The target is a TonB C-terminal domain-containing protein from Bacteroidota.

Target sequence: MKNIFTSLLLFTTVSFPCIAQKTKVAPPKQEPILVNAAPKSEHTITEDTAAVRFADKQAVSGFNITQYVASNFQYPPEVLDDSNFISVRIMVEFIVEKDASISSVNIKKVTNNARTTLLPNTERLLKYEVLRVVRRMPAWQSPAYQNGQAVRSYFNLPLLLKLD

Starting nanobody, numbered sequentially along the chain: EVQLVESGGGLVQAGGSLRLSCAASGSISQFVTMRWYRQAPGKQRELVASIRINGKIKYVDSVKGRFTISRDNAENTLYLQMNSLKPEDTAVYYCWDKLGFFPGLNYWGQGTQVTVSS

Predicted starting complex, target first:
Amino acid sequence: MKNIFTSLLLFTTVSFPCIAQKTKVAPPKQEPILVNAAPKSEHTITEDTAAVRFADKQAVSGFNITQYVASNFQYPPEVLDDSNFISVRIMVEFIVEKDASISSVNIKKVTNNARTTLLPNTERLLKYEVLRVVRRMPAWQSPAYQNGQAVRSYFNLPLLLKLD
Amino acid sequence: EVQLVESGGGLVQAGGSLRLSCAASGSISQFVTMRWYRQAPGKQRELVASIRINGKIKYVDSVKGRFTISRDNAENTLYLQMNSLKPEDTAVYYCWDKLGFFPGLNYWGQGTQVTVSS
């Protein structure tokens, strides 16, 4: 797990400009008609549906992500028959929710080796298998926290797929 | 925790046969490459045979025609059938298994002794 987490930190720093980080404290539930509250707190929760890329305390999986992938990932047979397949890097991004569940699992980038174009079926099958494995990941141990509050956070998981 | 455990070693007369096995403990879905290495006393560990998940096989010249590597992908088990054994085949035999992704790992077994008497 720590090796995967360390690698993902490098990728998350590259993604800096995509998400504005705002966190807010929960407002009163009864909406008084007259609300005198100035915007006086960085703890307002109006923005708590937005996931953040950086938090005071990062989400913790509580299990070894590398071991999870090792136990679940299977190369589709058609991929093993593609003589053009050497290596593929797949960047997966997902959200760790406030309750530590996993959501919004997406492939953000696929990079093949320099001059090899994968057959379209090979790339598609690899993407589907990566998504299947990541979407079945168990709930994490804890979410991220910002100013003592649970927040939704992005997690980036790069996988370099190769047979050698 | 993944451990590789070799079995099937022992003492055999020259010309005899042994079958080595290597099983993985722990939960691993696929190894993409499996190999046998051996190390005779006072010598460097050397590759004996390699098999990829897609069936591609390689042998060191000294064992071609005498040894057969195989694998059972469903059981993640590696085999080495050793025929026409010679005293120079005496060594500790190690299995080595590799995952097909980075940051995945590769793993070594603890070894099994093969002794070929003349």
């Amino acid at each position: 797990m720590k090796n995967i987490f360390t690698s993902l930190l490098l990728f998350t720093t590259v993604s800096f400009p995509c998400i504005a980080q705002k966190t807010k404290v929960a407002p009163p539930k009864q909406e008084p008609i007259l609300v005198n509250a100035a915007p006086k707190s960085e703890h307002t929760i109006t923005e708590d549906t937005a996931a953040v890329r950086f938090a005071d305390k990062q989400a913790v999986s509580g299990f070894n992500i590398t071991q999870y992938v090792a136990s679940n990932f299977q190369y589709p047979p058609e991929v093993l028959d593609d003589s053009n397949f050497i290596s593929v890097r797949i960047m997966v991004e997902f959200i760790v929710e406030k309750d530590a569940s996993i959501s919004s699992v997406n492939i953000k980038k696929v990079t093949n080796n320099a001059r090899t174009t994968l057959l379209p079926n090979t790339e598609r099958l690899l993407k589907y298998e990566v998504l299947r494995v990541v979407r079945r990941m168990p709930a994490w141990q804890s979410p991220a926290y910002q100013n003592g509050q649970a927040v939704r956070s992005y997690f980036n998981l790069p996988l370099l797929l190769k047979l050698d | 925790e993944v451990q590789l455990v070799e079995s099937g070693g022992g003492l055999v007369q020259a010309g005899g046969s042994l079958r080595l096995s290597c099983a993985a403990s722990g939960s691993i879905s696929q190894f993409v490459t499996m190999r046998w290495y051996r190390q005779a006393p006072g010598k460097q560990r050397e590759l004996v045979a390699s098999i990829r998940i897609n069936g591609k096989i390689k042998y060191v010249d000294s064992v071609k025609g005498r040894f057969t590597i195989s694998r059972d992908n469903a059981e993640n088990t590696l085999y080495l059938q050793m025929n026409s054994l010679k005293p120079e085949d005496t060594a500790v035999y190690y299995c080595w298994d590799k995952l097909g992704f980075f940051p995945g790992l590769n793993y070594w077994g603890q070894g099994t002794q093969v002794t070929v008497s003349s």

All structures and binding outcomes here are computed, and none has been measured experimentally.

The first candidate is G100N+P103V, in the binder's CDR3. The Gly100 backbone hydrogen-bonds to target Tyr75 and Lys162, while Pro103 grazes target Thr66 and Pro158. The pair is predicted to be affinity-reducing. The binder shifts, Asn100 makes neither bond, and Val103 finds no stable partner. Close backbone pairing may leave little room for a side chain at 100. The starting nanobody remains the working design.

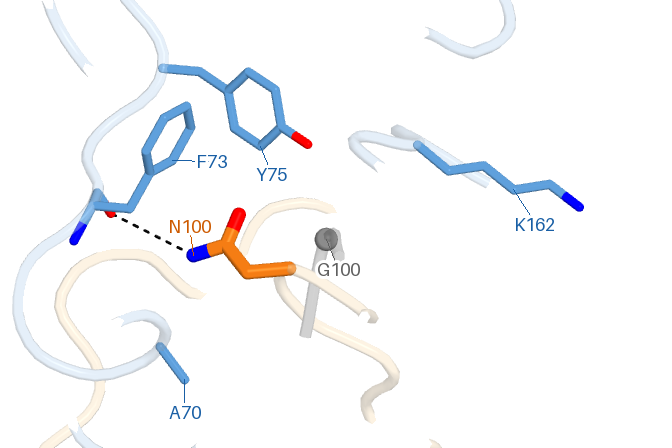
G100N is shown with the old residue gray, the new one orange, and target Ala70, Phe73, Tyr75 and Lys162 blue. Each close-up shows one of several predicted models, with close polar atoms joined by dashes; the text counts only contacts that most of the models share.

Here V32M+R52Y is examined. Val32 in CDR1 rests against target Tyr75 and Leu163, and Arg52 in CDR2 just reaches target Asp164. Predicted binding is greatly diminished. No reliable complex emerges, so contacts cannot explain the loss.

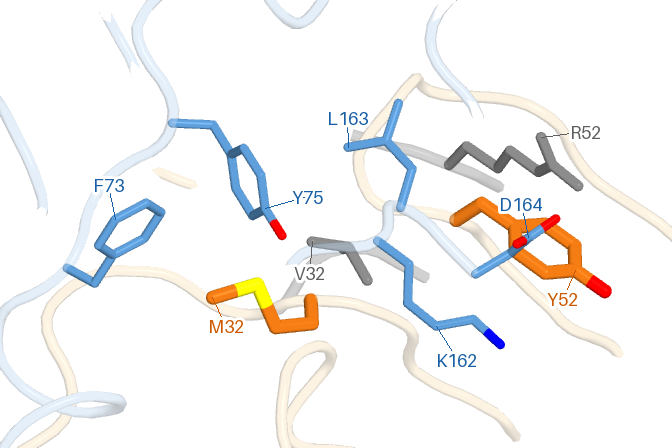
V32M+R52Y is shown near target Tyr75, Leu163 and Asp164.

S27N+S29K alters CDR1. Ser27 hydrogen-bonds to Gln67 and Ser71 on a target helix, while Ser29 bonds to target Ala70, Phe73 and Gln74 and lies against Ser71 and Asn72. With these mutations, modeled binding appears enhanced, and the candidate becomes the working design. Asn27 preserves the serine's bonds. Lys29 keeps the Ala70 backbone bond and trades the others for packing that runs from Ser71 to Gln74. Its long side chain may cover this surface better, although the mutations are not tested separately.

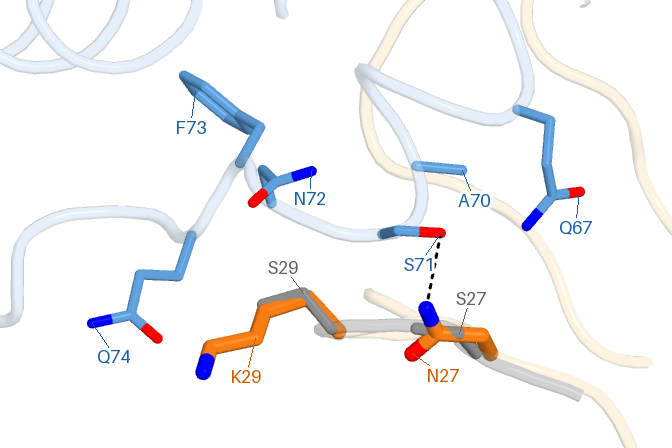
S27N+S29K is shown along target Gln67 and Ala70 to Gln74.

F102L+G104K changes Phe102, which both pairs backbones with and leans on Leu160 in a target strand, and Gly104, which skims target Thr66. It is expected to lower affinity sharply. Leu102 retains the pairing and adds target Lys162, but Lys104 makes no lasting contact, and the binder moves, breaking its Asn27 bonds. The cost may therefore arise at the helix.

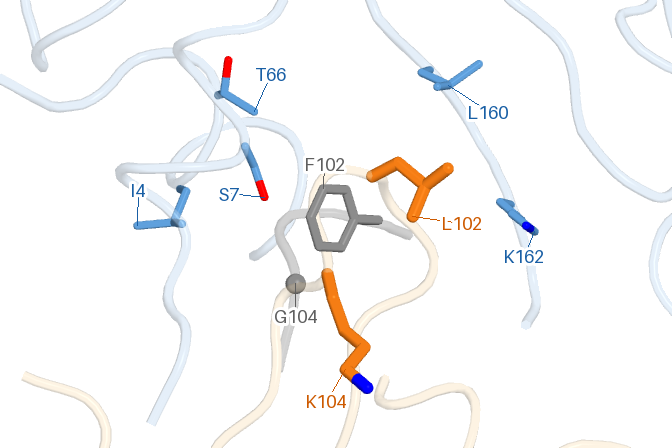
F102L+G104K is shown with target Thr66, Leu160 and Lys162.

F101Y+P103T replaces Phe101, seated on target Thr66, Val69 and Ala70, and the lightly engaged Pro103. This variant is predicted to bind far less tightly than the working design. In a shifted pose, Tyr101 meets target Tyr75 and Leu161 instead, while Thr103 brushes Thr66. The added hydroxyl may suit the largely nonpolar helix patch poorly, or losing proline may loosen the loop.

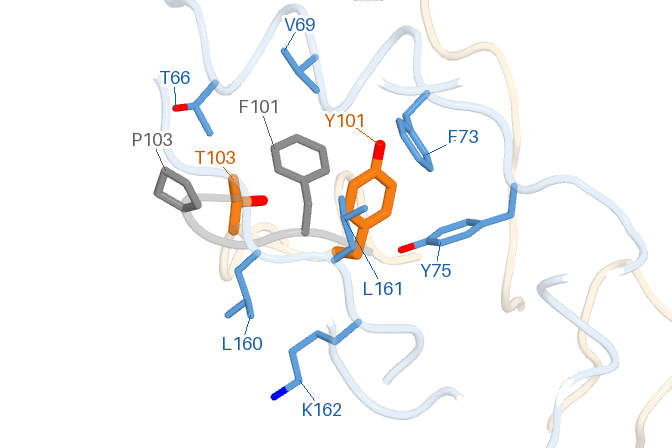
F101Y+P103T is shown among target Thr66, Val69, Tyr75 and Leu161.

V32T+F102L alters the valine against target Tyr75 and Leu163 and the phenylalanine against target Leu160. The prediction classes it as strongly affinity-reducing. Local contacts survive, Thr32 adds a hydrogen bond to the Leu163 backbone, and Leu102 reaches target Lys162. Yet the binder shifts and its Asn27 bonds disappear, suggesting that local gains do not offset a disturbed CDR1.

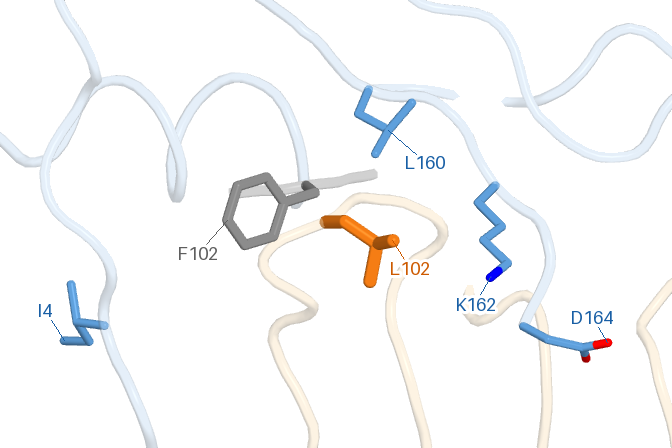
F102L is shown beside target Leu160 and Lys162.

Next, K29H+G100E is examined. Lys29 spans target Ala70 to Gln74, and Gly100 bonds to target Tyr75 and Lys162. Computed binding is much diminished. The binder cannot be placed with confidence, so crowding by glutamate at 100 is only a conjecture.

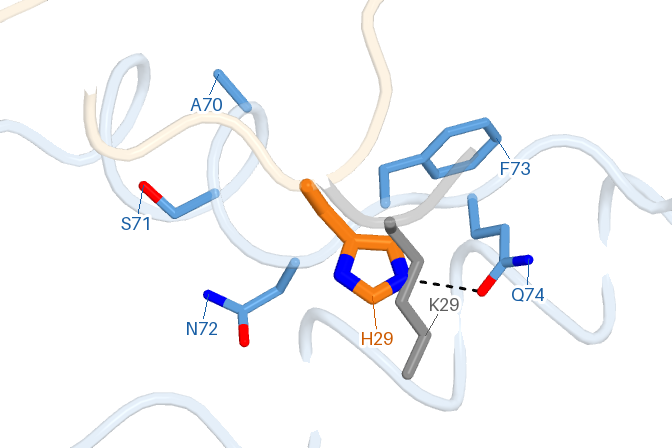
K29H is shown along target Ala70 to Gln74.

I53F+N54D modifies CDR2, where Ile53 contacts target Leu80 and Asn54 lightly touches target Leu80 and Leu163. In its presence, modeled binding appears greatly diminished. Both new residues pack against Leu80, and Phe53 also reaches target Tyr75, but the pose changes and binder Asn27 loses its bonds. Accommodating a larger ring and a charge beside leucine may displace the binder.

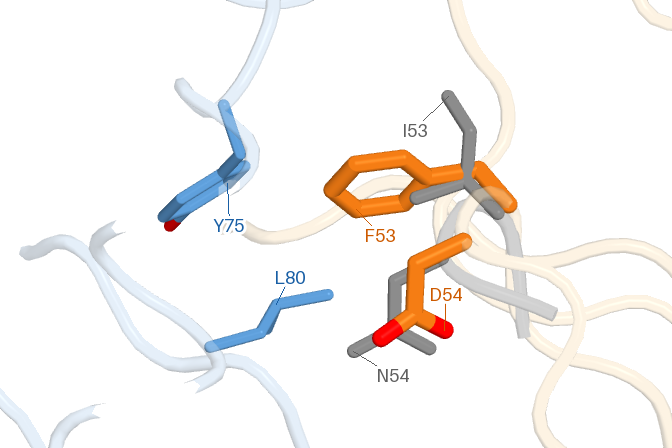
I53F+N54D is shown with target Tyr75 and Leu80, the old binder superimposed on the new pose.

N27S+G100P restores serine where Asn27 bonds to target Gln67 and Ser71, and replaces the glycine bonded to target Tyr75 and Lys162. It is expected to lower affinity substantially. In the altered pose, Ser27 only grazes Ser71, and Pro100 exchanges hydrogen bonds for packing on target Ala70, Phe73 and Tyr75. Proline has no amide hydrogen and restricts the backbone, which plausibly hinders pairing.

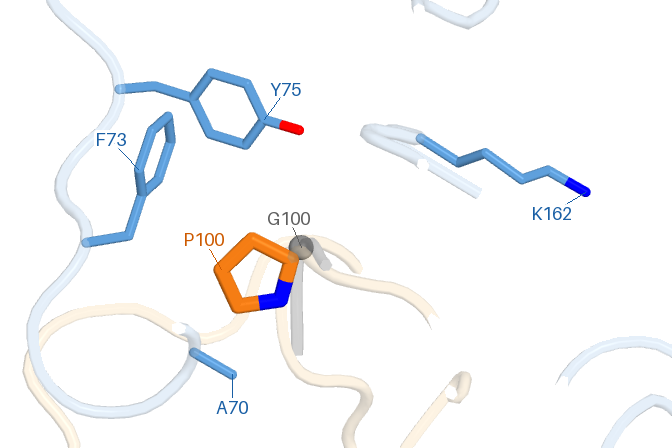
G100P is shown with target Ala70, Phe73, Tyr75 and Lys162, the old binder overlaid on the new pose.

K29Q+V32F exchanges the lysine along target Ala70 to Gln74 and the valine against target Tyr75 and Leu163. The variant is predicted to bind much less tightly than the working design. Phenylalanine may be too bulky at 32, but there is no trustworthy pose to confirm this.

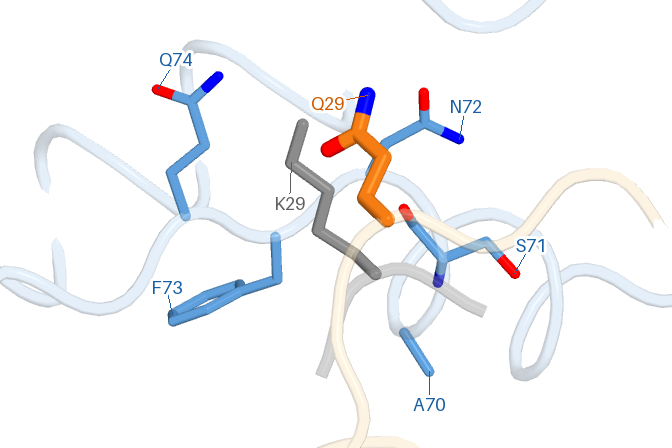
K29Q is shown beside target Ala70 to Gln74.

N27D+G100K places charges at Asn27, bonded to target Gln67 and Ser71, and Gly100, bonded to target Tyr75 and Lys162. Its computed effect is strongly affinity-reducing. The binder shifts, and Asp27 scarcely reaches Ser71. Lys100 bonds to the target's Ala70 backbone and lies against Phe73 and Tyr75, apparently a poor substitute for the original bonds.

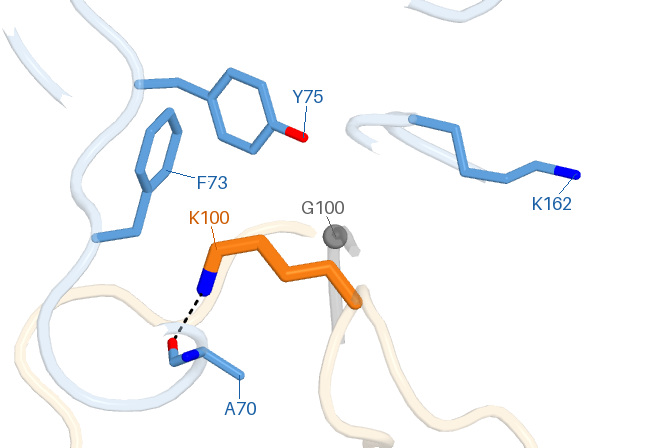
G100K is shown among target Ala70, Phe73, Tyr75 and Lys162.

Here Q30L+F101L is considered. Gln30 touches target Gln74 and hydrogen-bonds to the Tyr75 backbone, while Phe101 covers target Thr66, Val69 and Ala70. Predicted binding is severely diminished, and no dependable pose results. Leucine can supply neither glutamine's side-chain hydrogen bonding nor phenylalanine's broad face, and either loss could matter.

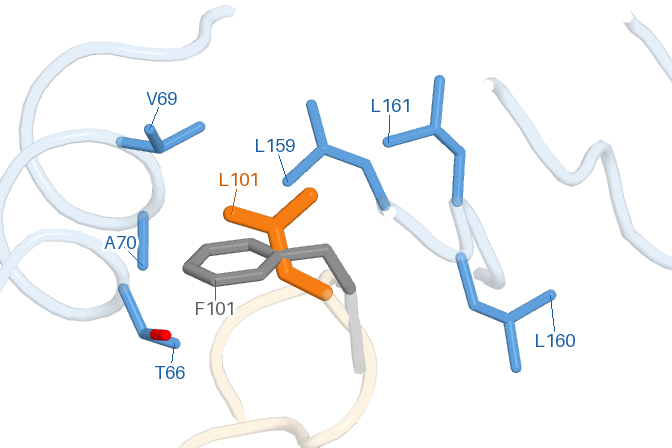
F101L is shown with target Thr66, Val69, Ala70 and Leu159 to Leu161.

G100A+F102W enlarges the residues whose backbones pair with target Lys162 and Leu160, respectively. With both present, modeled binding appears markedly diminished. The pairing persists, but Ala100 packs against target Tyr75 where glycine hydrogen-bonded, and binder Asn27 releases target Ser71 as the pose shifts. Added bulk at the strand may pull CDR1 out of position.

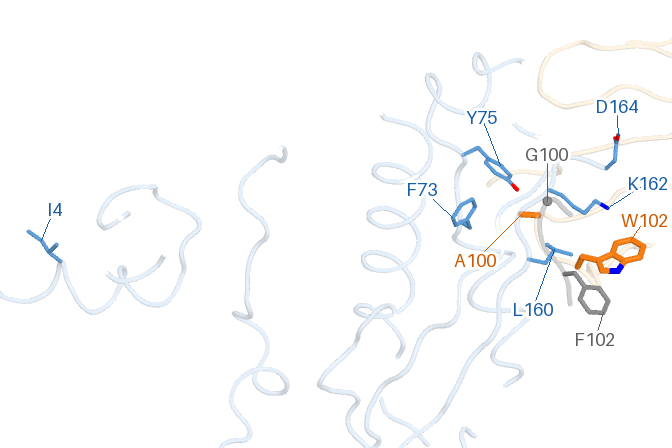
G100A+F102W is shown near target Tyr75, Leu160 and Lys162.

Q30M+G100I puts hydrophobic side chains at Gln30 and Gly100, which both hydrogen-bond to target Tyr75 and also engage Gln74 and Lys162, respectively. It is expected to lower affinity greatly. The binder's placement is uncertain, so disruption of these bonds is only a possible cause.

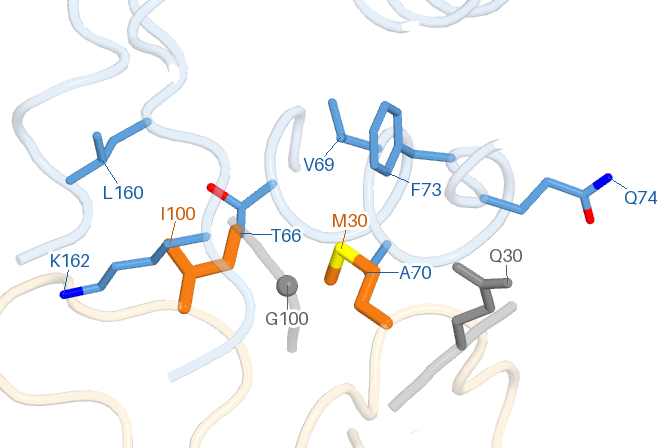
Q30M+G100I is overlaid on the earlier design's pose, near target Phe73, Gln74 and Lys162.

I53V+L99T shortens Ile53, against target Leu80, and Leu99, against target Ala70. This variant is predicted to bind more tightly than the working design and takes its place. Val53 keeps the Leu80 contact, while Thr99 only brushes Ala70. Binder Leu105 now rests on target Thr66 and Gln67, and binder Gln30 on target Tyr75. The smaller residues may let others settle closer, though their separate contributions are unknown.

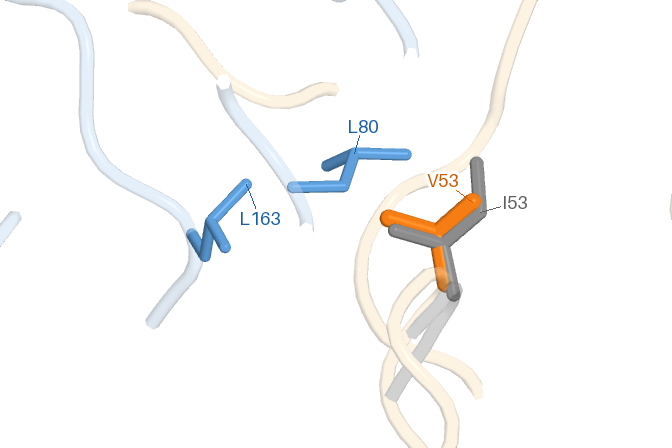
I53V is shown beside target Leu80 and Leu163.

I28L+P103V changes marginal contacts, those of Ile28 with target Gln67, Ala70 and Ser71, and of Pro103 with target Thr66 and Pro158. It is predicted to be strongly affinity-reducing. Leu28 settles on Ser71, Val103 has no consistent partner, and binder Asn27 loses its bonds. The original residues may help shape their loops despite touching little.

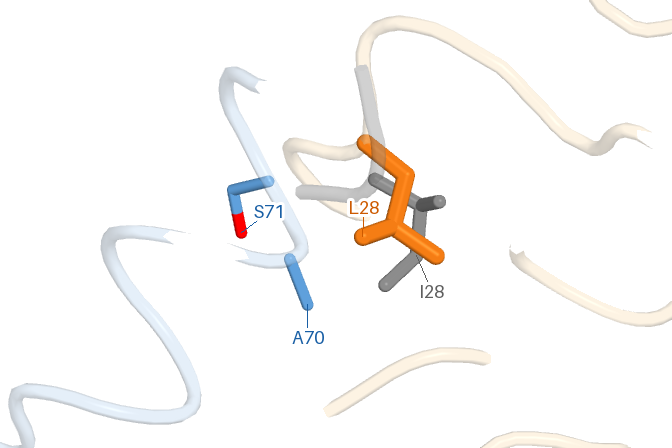
I28L is shown with target Ala70 and Ser71, the old binder superimposed on the new pose.

Next, V32T+L105Q is examined. Val32 contacts target Tyr75 and Leu163, and Leu105 contacts target Thr66 and Gln67. Computed binding is greatly diminished. Thr32 again bonds to the Leu163 backbone, but Gln105 moves to target Ala70, and binder Asn27 and Lys29 lose their original backbone bonds to the helix. These packing positions may prefer nonpolar side chains.

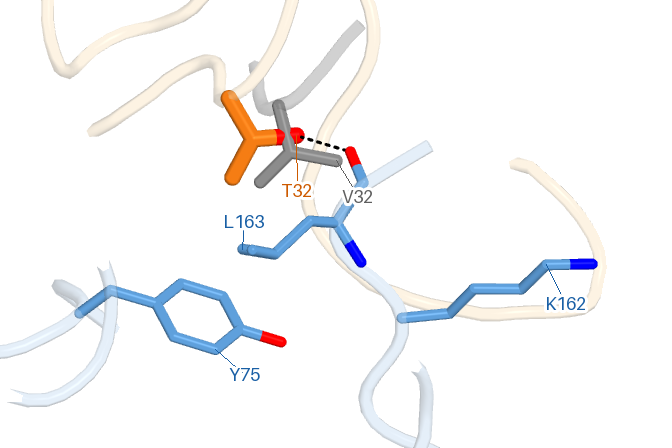
V32T is shown with target Tyr75, Lys162 and Leu163.

F102I+P103T replaces the phenylalanine paired with target Leu160 and the proline skimming target Thr66 and Pro158. In its presence, predicted binding appears far weaker. Ile102 touches target Leu160 and Lys162 without the backbone bond, Thr103 lacks steady contact, and the bonds from binder Asn27 are lost. Adjacent β-branched residues may reshape the loop.

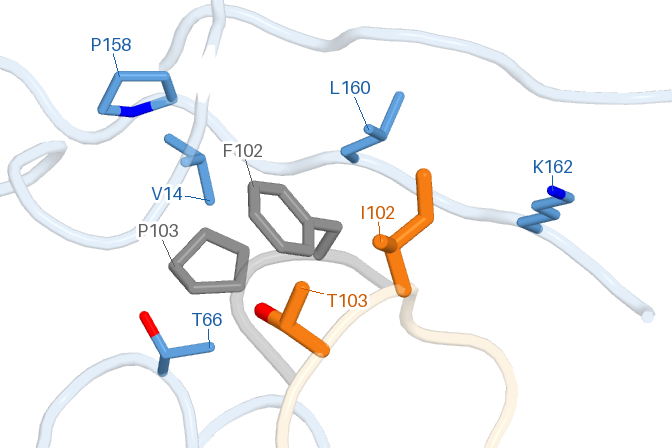
F102I+P103T is shown near target Thr66, Pro158, Leu160 and Lys162.

The best design overall carries S27N+S29K+I53V+L99T. Its interface is confidently modeled, and it is predicted to bind far better than the starting nanobody.

Final sequence: EVQLVESGGGLVQAGGSLRLSCAASGNIKQFVTMRWYRQAPGKQRELVASIRVNGKIKYVDSVKGRFTISRDNAENTLYLQMNSLKPEDTAVYYCWDKTGFFPGLNYWGQGTQVTVSS

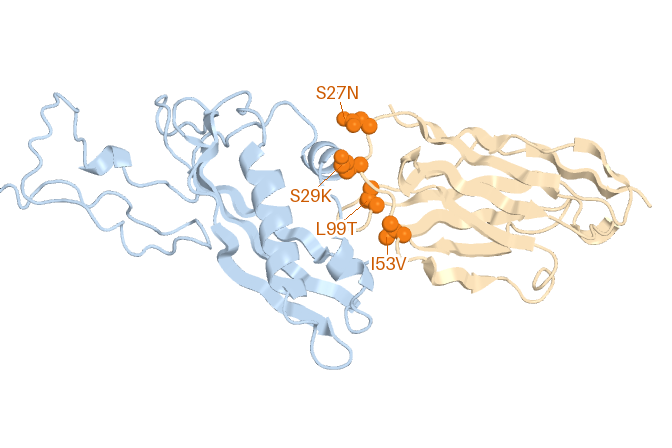
The final complex is shown with the target pale blue, the binder pale orange, and side chains that differ from the start as orange spheres.

The predictions favor a binder that holds the target's helix and strand at once, although paired mutations leave each single-position preference an inference. In CDR1, they favor a neutral hydrogen-bonding residue at 27 for target Gln67 and Ser71, a long lysine at 29 along Ser71 to Gln74, glutamine at 30 for the Tyr75 backbone, and a compact nonpolar valine at 32 against Tyr75 and Leu163. In CDR3, Gly100 and Phe102 pair with the target backbone at Lys162 and Leu160, hydrophobic Phe101 and Leu105 cover the helix, and Pro103 probably maintains the loop's shape. Smaller residues suit 53 and 99 in combination. At the target's C-terminus, binder Thr33 bonds to Leu163, while binder Arg52 and Lys98 engage Asp164, the arginine through a salt bridge.

The predictions disfavor every candidate that replaces Gly100, either phenylalanine, Pro103, Gln30 or Val32. They also disfavor new local contacts that come with a displaced CDR1, most often seen as the loss of the hydrogen bonds between binder Asn27 and the target helix.